Scientist: The target is 6,7-dimethyl-8-ribityllumazine synthase, an enzyme of riboflavin synthesis. Its sequence is: MTIEICKKLHVLIVEARFYDGISDALLTGAVSTLQKAEATYDIVTVPGALEIPGAIAFAEKNSKIYYDGYVALGCVIRGETYHFEIVANDSCRALMDLTIHKHLAIGNGILTVENEKQAWARAKQDEKNKGGFAAQAALCMIALKKRFGEIIKYG

The starting design is a 66-residue minibinder: MDAEERLFTKIEGNLEYNQEEYRELLAEARAKGNAEFARYAQGMVDSYFDFIQMVRRERERYRAAQ

In silico complex, binder last:
Amino acid sequence: MTIEICKKLHVLIVEARFYDGISDALLTGAVSTLQKAEATYDIVTVPGALEIPGAIAFAEKNSKIYYDGYVALGCVIRGETYHFEIVANDSCRALMDLTIHKHLAIGNGILTVENEKQAWARAKQDEKNKGGFAAQAALCMIALKKRFGEIIKYG
Amino acid sequence: MDAEERLFTKIEGNLEYNQEEYRELLAEARAKGNAEFARYAQGMVDSYFDFIQMVRRERERYRAAQ
């Protein structure tokens, strides 16, 4: 057998769906990117952006399902989200802490914007496509995590 | 450029793109006088700077090991 054994990546998408249309656009972009990479994925919906890092941590602790990486999707709009600073800052910081200190491969697609117009410009696949970019970032970080694992294991 | 250098270049490029996105939001917030959102956006620009520096340090470690 001369065909290299290809191991498909398995990714968890964790989403908060405050704005259904924006969430659909983000998810479409993320899924399109993962499918192009021939990755498989699961989707989990949580109550809000603050719950996304916790859901990732819960999934990482679950020994029955192994995820190579994670995509966080959400939308936080100032003036419509009570305690915007807490939601936006703490969700982003928690994801970065998981990446840096737990070596989790996470693509951050949580939009933090002033208004719905900015959110749509970032969510639409034919504009900034932040859902797709988040999935691409996750795939890149999976590759980096793999490199770290090889160094640690034999280093 | 080998495959590892291309990977580092892609990761740095993605982080720089996201940083520039928040620089744009920061500029818009400042033009409107939205100090609270400008403070948030500045924080995001600074966070991406730190992440870019982490990746650059890993890239230098890779180069040193060659």

How does it sit on the target?

Colleague: It has two helices joined by a loop, but its placement is uncertain. All structures and binding effects here are computed estimates that only experiments could confirm. Each mutant is compared with the parent, the best design so far.

Scientist: Binder N18, in helix 1, has no contacts we can trust. Would the design bind better or worse after N18W?

Colleague: Worse, the prediction says. Tryptophan is much bulkier than asparagine, but the mutant has no dependable pose either, so the cause is unclear.

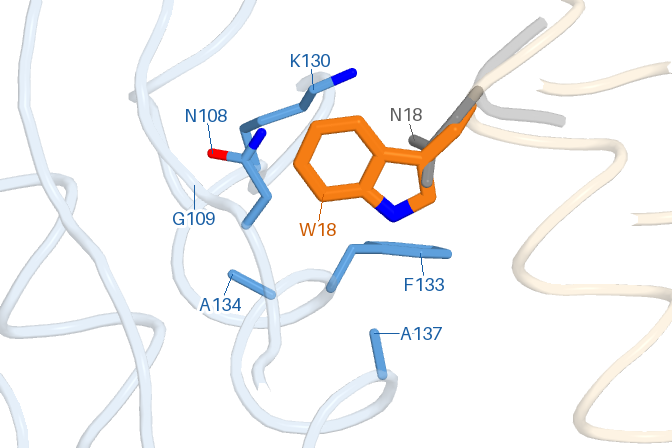
N18W with target K130, F133 and A137, showing the old side chain in gray, the new one in orange and target residues in blue. Here and below, any dashes link polar atoms that lie close in one sampled model; the text follows the consensus of the predictions, so the two can differ.

Scientist: Binder A29, further along helix 1, also lacks known partners. Is the effect of A29H on affinity positive, negative, or null?

Colleague: Negative, as modelled. A methyl group becomes a larger, polar ring, but there are no reliable contacts to explain the loss.

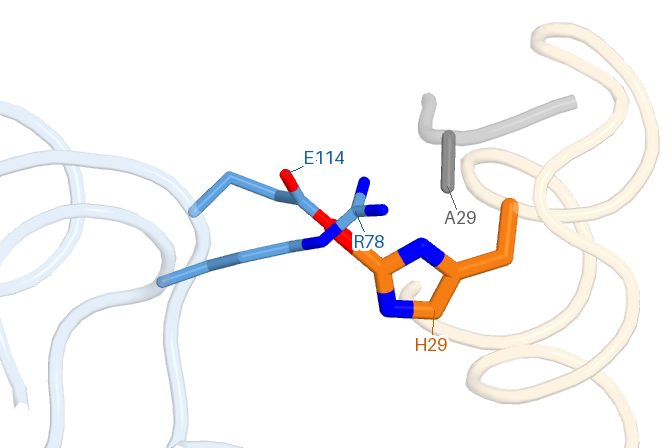
A29H with target R78 and E114.

Scientist: In helix 2, binder F37 can't be placed against the target either. Does the F37N mutant retain less affinity than the parent?

Colleague: Yes, it is predicted to retain less. The pose stays unresolved, so lost hydrophobic surface is only a possible reason.

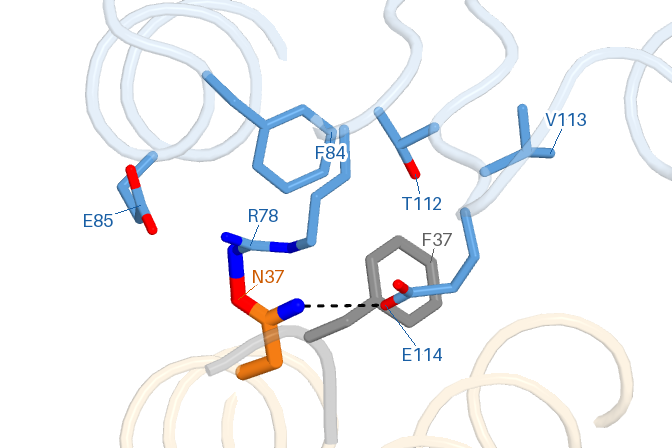
F37N with target F84, T112, V113 and E114.

Scientist: L25Y puts a phenol ring on helix 1, where the leucine's partners are uncertain. Is binding tightened or loosened?

Colleague: Loosened, by the look of the prediction. Without a settled pose, I can't tell whether size or polarity is responsible.

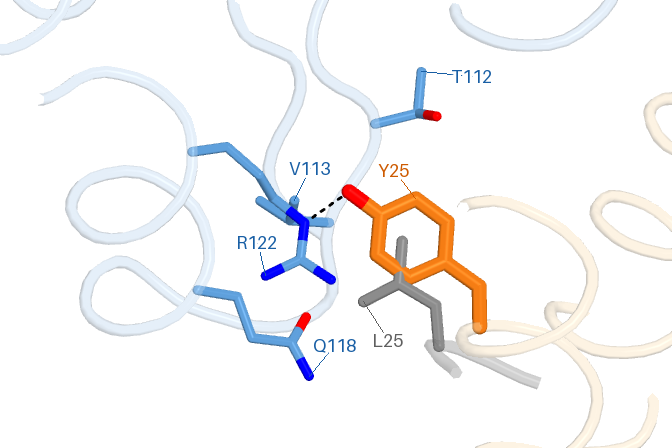
L25Y with target V113, Q118 and R122.

Scientist: E21T removes a negative charge from helix 1, again with no established contacts. Does binding rise?

Colleague: No, predicted binding falls. The charge may matter, though this mutant's placement is too doubtful to show how.

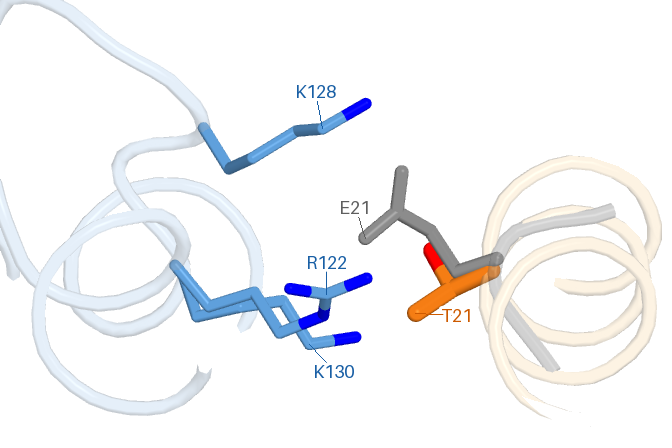
E21T with target R122, K128 and K130.

Scientist: Binder Y62 lies near the end of helix 2, its partners undetermined. What's Y62D likely to do to binding?

Colleague: Likely nothing. Computed binding is similar and the pose still uncertain, so the starting design remains the parent.

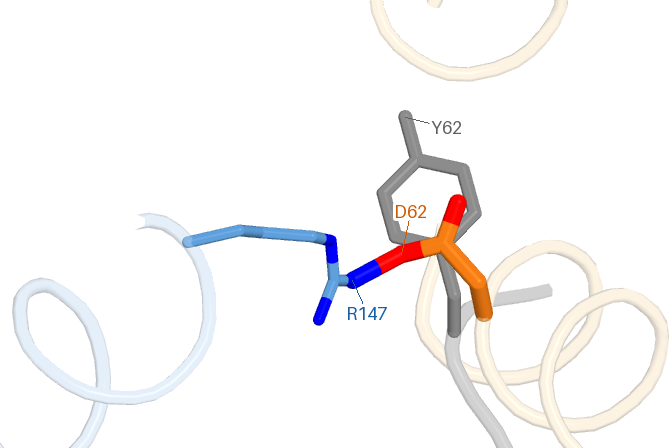
Y62D with target R147.

Scientist: Back at binder E21, whose contacts are unknown, would the design bind better or worse after E21D?

Colleague: Far better, in the prediction, and this mutant becomes the parent. There is now a credible pose, in which D21 rests against target R122 and K128 and forms salt bridges with both, as well as with K130. Aspartate has glutamate's charge but is one methylene shorter, which probably positions the carboxylate better within this basic cluster.

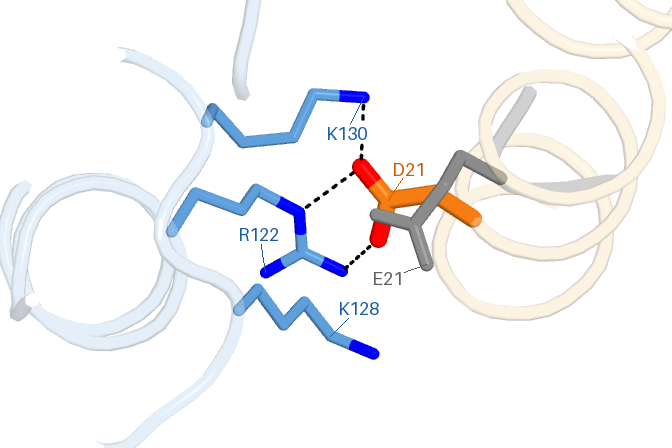
E21D with target R122, K128 and K130.

Scientist: Binder Y40, in helix 2, lies against target F84, A88 and T112 and hydrogen-bonds to T112. Is the effect of Y40H positive, negative, or null?

Colleague: Positive for predicted affinity, so the edit is kept. H40 preserves those contacts and adds a hydrogen bond to target N89. Its two ring nitrogens plausibly suit a site with polar groups beside a hydrophobic patch. Elsewhere, binder N14 gains a hydrogen bond to target Q136 and contact with A137, and binder E36 meets target E85, so the benefit may be spread out.

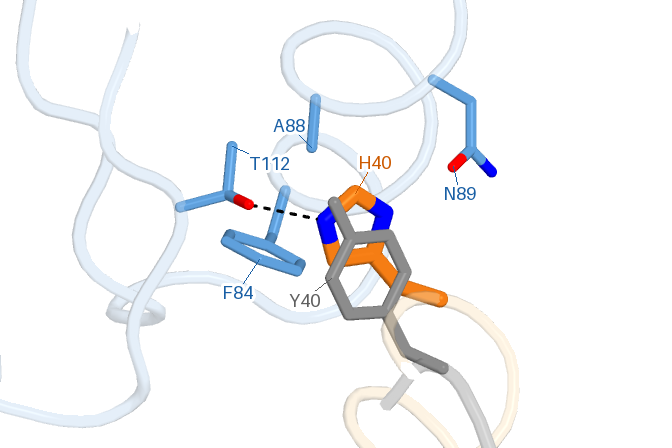
Y40H with target F84, A88, N89 and T112.

Scientist: Early in helix 1, binder L7 packs against target C140 and A143. Does the L7N mutant retain less affinity than the parent?

Colleague: No, it is expected to retain about the same. N7 only grazes target C140, A143 and L144, and binder L25 loses contact with target V113. The leucine seems to contribute little in this parent, which stays as it is.

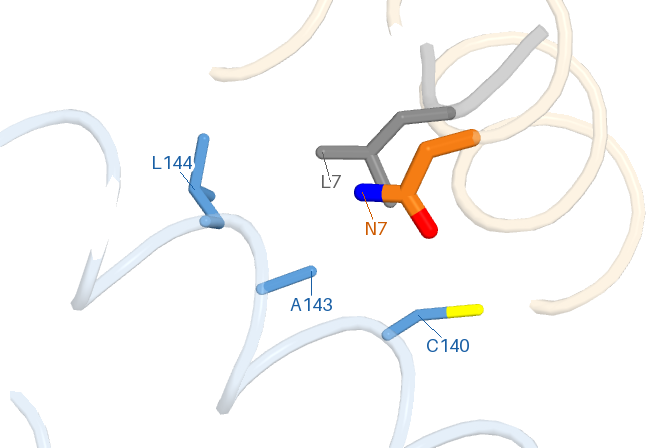
L7N with target C140, A143 and L144.

Scientist: Binder E36, in helix 2, forms a salt bridge with target R78 but also touches the like-charged target E85. With E36D, is binding tightened or loosened?

Colleague: Seemingly neither, as computed. D36 keeps the bridge and draws away from E85. Reduced repulsion may offset the lost packing, or neither may matter much. E36 stays.

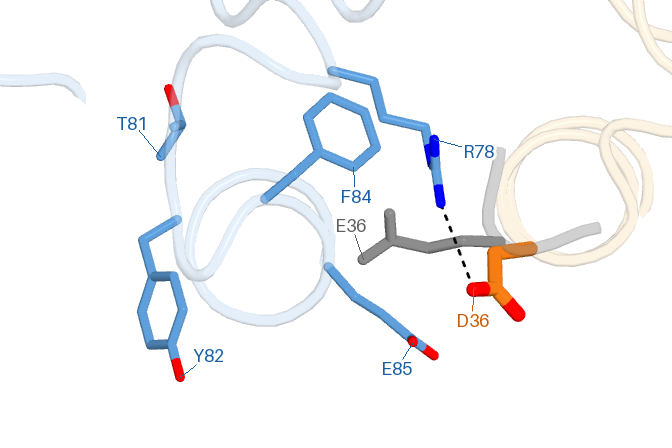
E36D with target R78 and E85.

Scientist: Binder D21 pairs with target R122, K128 and K130. Can you determine whether binding rises after D21L?

Colleague: It falls in the prediction, so D21 stays. Leucine still touches K128 and has a backbone hydrogen bond with R122, but the salt bridges vanish. Together with the threonine and glutamate results, this suggests that the site wants both a negative charge and a short reach.

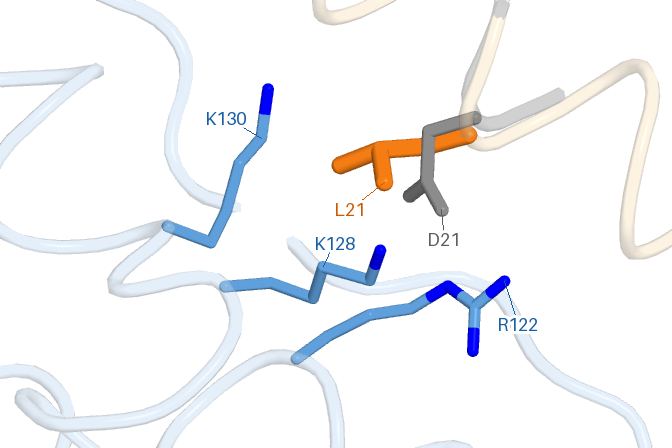
D21L with target R122, K128 and K130.

Scientist: Binder I11, in helix 1, sits against target C140 and L144. What's I11L likely to do to binding?

Colleague: Likely enhance it, going by the prediction, and the edit is carried forward. L11 keeps C140 and trades L144 for target M141, while binder K10 now reaches C140 too. Leucine branches one carbon further from the backbone, a shape that may fit this hydrophobic stretch of target helix better.

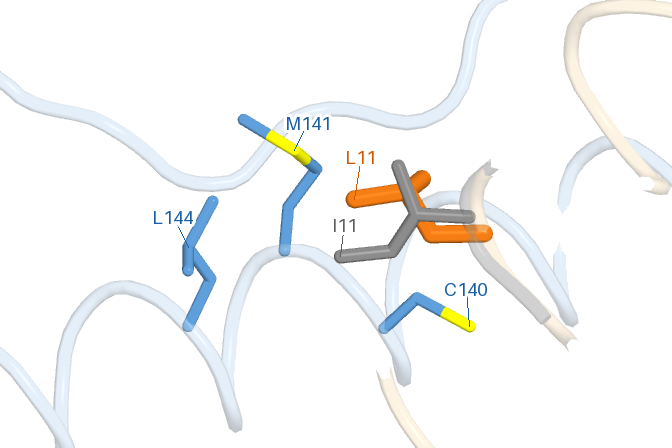
I11L with target C140, M141 and L144.

Scientist: In this parent, binder L7 touches target C140, A143 and L144. Would the design bind better or worse after L7N?

Colleague: Better, as modelled, making this mutant the parent. N7 lies against C140 and hydrogen-bonds to its backbone. The same edit makes little predicted difference without I11L, so L11, one helical turn away, probably lets the amide settle where it can form that bond.

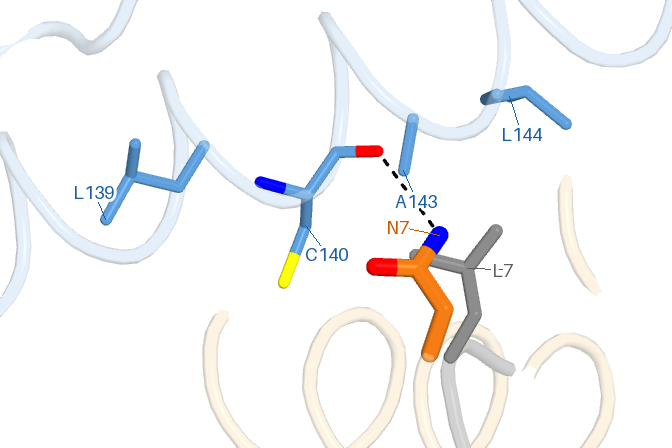
L7N with target L139, C140, A143 and L144.

Scientist: Binder F37 now has defined neighbours, target F84, T112, V113 and E114. Is the effect of F37N here positive, negative, or null?

Colleague: Negative for computed affinity. N37 touches target R78, F84 and E114 and hydrogen-bonds to the V113 backbone, but no longer packs against T112 or V113. Binder L25 and N34 gain contact with target V113 and E114 respectively, while binder E36 loses its salt bridge to R78. The gains apparently can't make up for the ring and the bridge, so F37 stays.

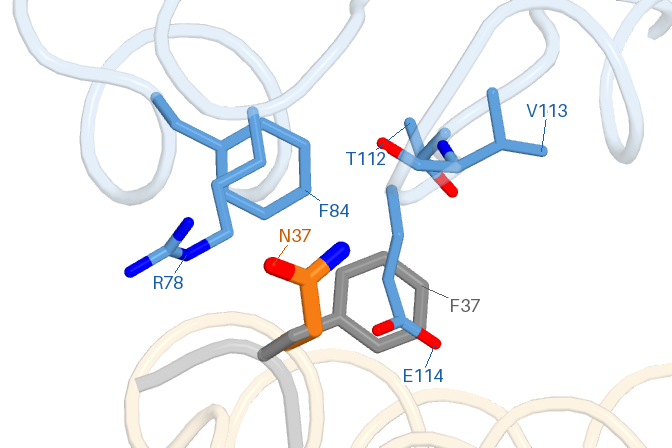
F37N with target R78, F84, T112, V113 and E114.

Scientist: F37L replaces that same ring with an aliphatic side chain. Does this mutant retain less affinity than the parent?

Colleague: Yes, it is predicted to retain less, and the parent stands. L37 keeps target F84 and E114 but misses T112 and V113, although binder L25 picks up V113. Hydrophobicity alone seems insufficient, since neither leucine nor asparagine covers the patch as phenylalanine does.

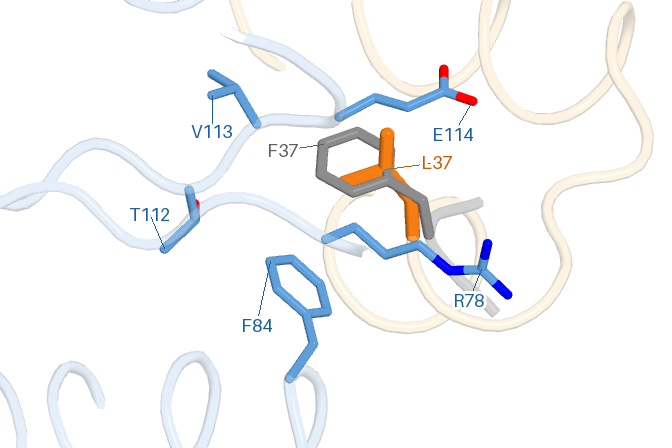
F37L with target F84, T112, V113 and E114.

Scientist: Binder K32, at the end of helix 1, forms a salt bridge with target E114. With K32R, is binding tightened or loosened?

Colleague: Seemingly neither, in the prediction. Arginine makes the same bridge, so either positive side chain appears to serve, and K32 stays.

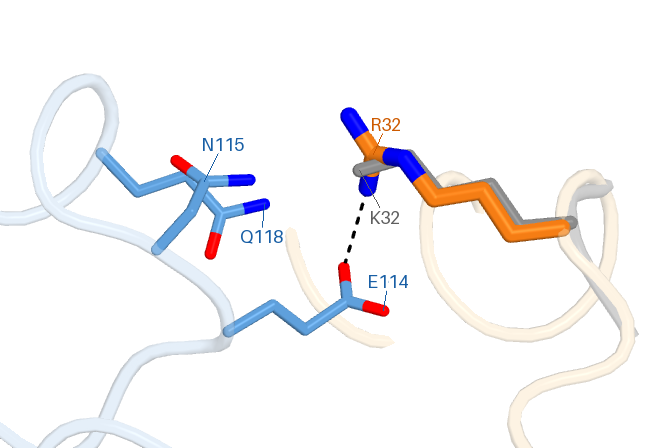
K32R with target E114, N115 and Q118.

Scientist: Which design ranks highest overall?

Colleague: The one with L7N+I11L+E21D+Y40H, which has a confidently modelled interface and is predicted to bind far better than the start. Its sequence is: MDAEERNFTKLEGNLEYNQEDYRELLAEARAKGNAEFARHAQGMVDSYFDFIQMVRRERERYRAAQ

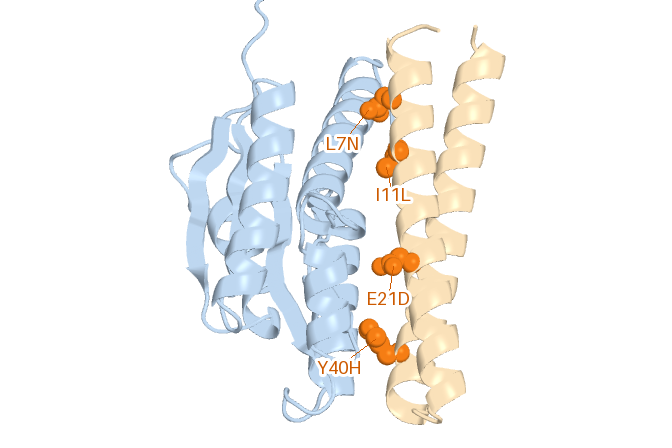
The whole final complex, with the target pale blue, the binder pale orange and the side chains that differ from the start as orange spheres.

Scientist: So what does this target want from a binder?

Colleague: Above all, the predictions favor a short acidic side chain, aspartate, at binder position 21, facing target R122, K128 and K130. Binder E24 adds salt bridges to the same cluster. Against the target helix bearing C140 and M141, they favor leucine at binder position 11 and, with it in place, asparagine at 7. Around target F84 and T112, they favor two binder rings, phenylalanine at 37 for broad packing and histidine at 40 for packing plus hydrogen bonds.

The salt bridges from binder positions 32 and 36 tolerate swaps that keep the charge. The predictions advise against a longer or uncharged residue at 21 and against giving up the ring at 37. They also disfavor the bulkier N18W, L25Y and A29H, though that evidence comes only from the starting design, whose pose is uncertain.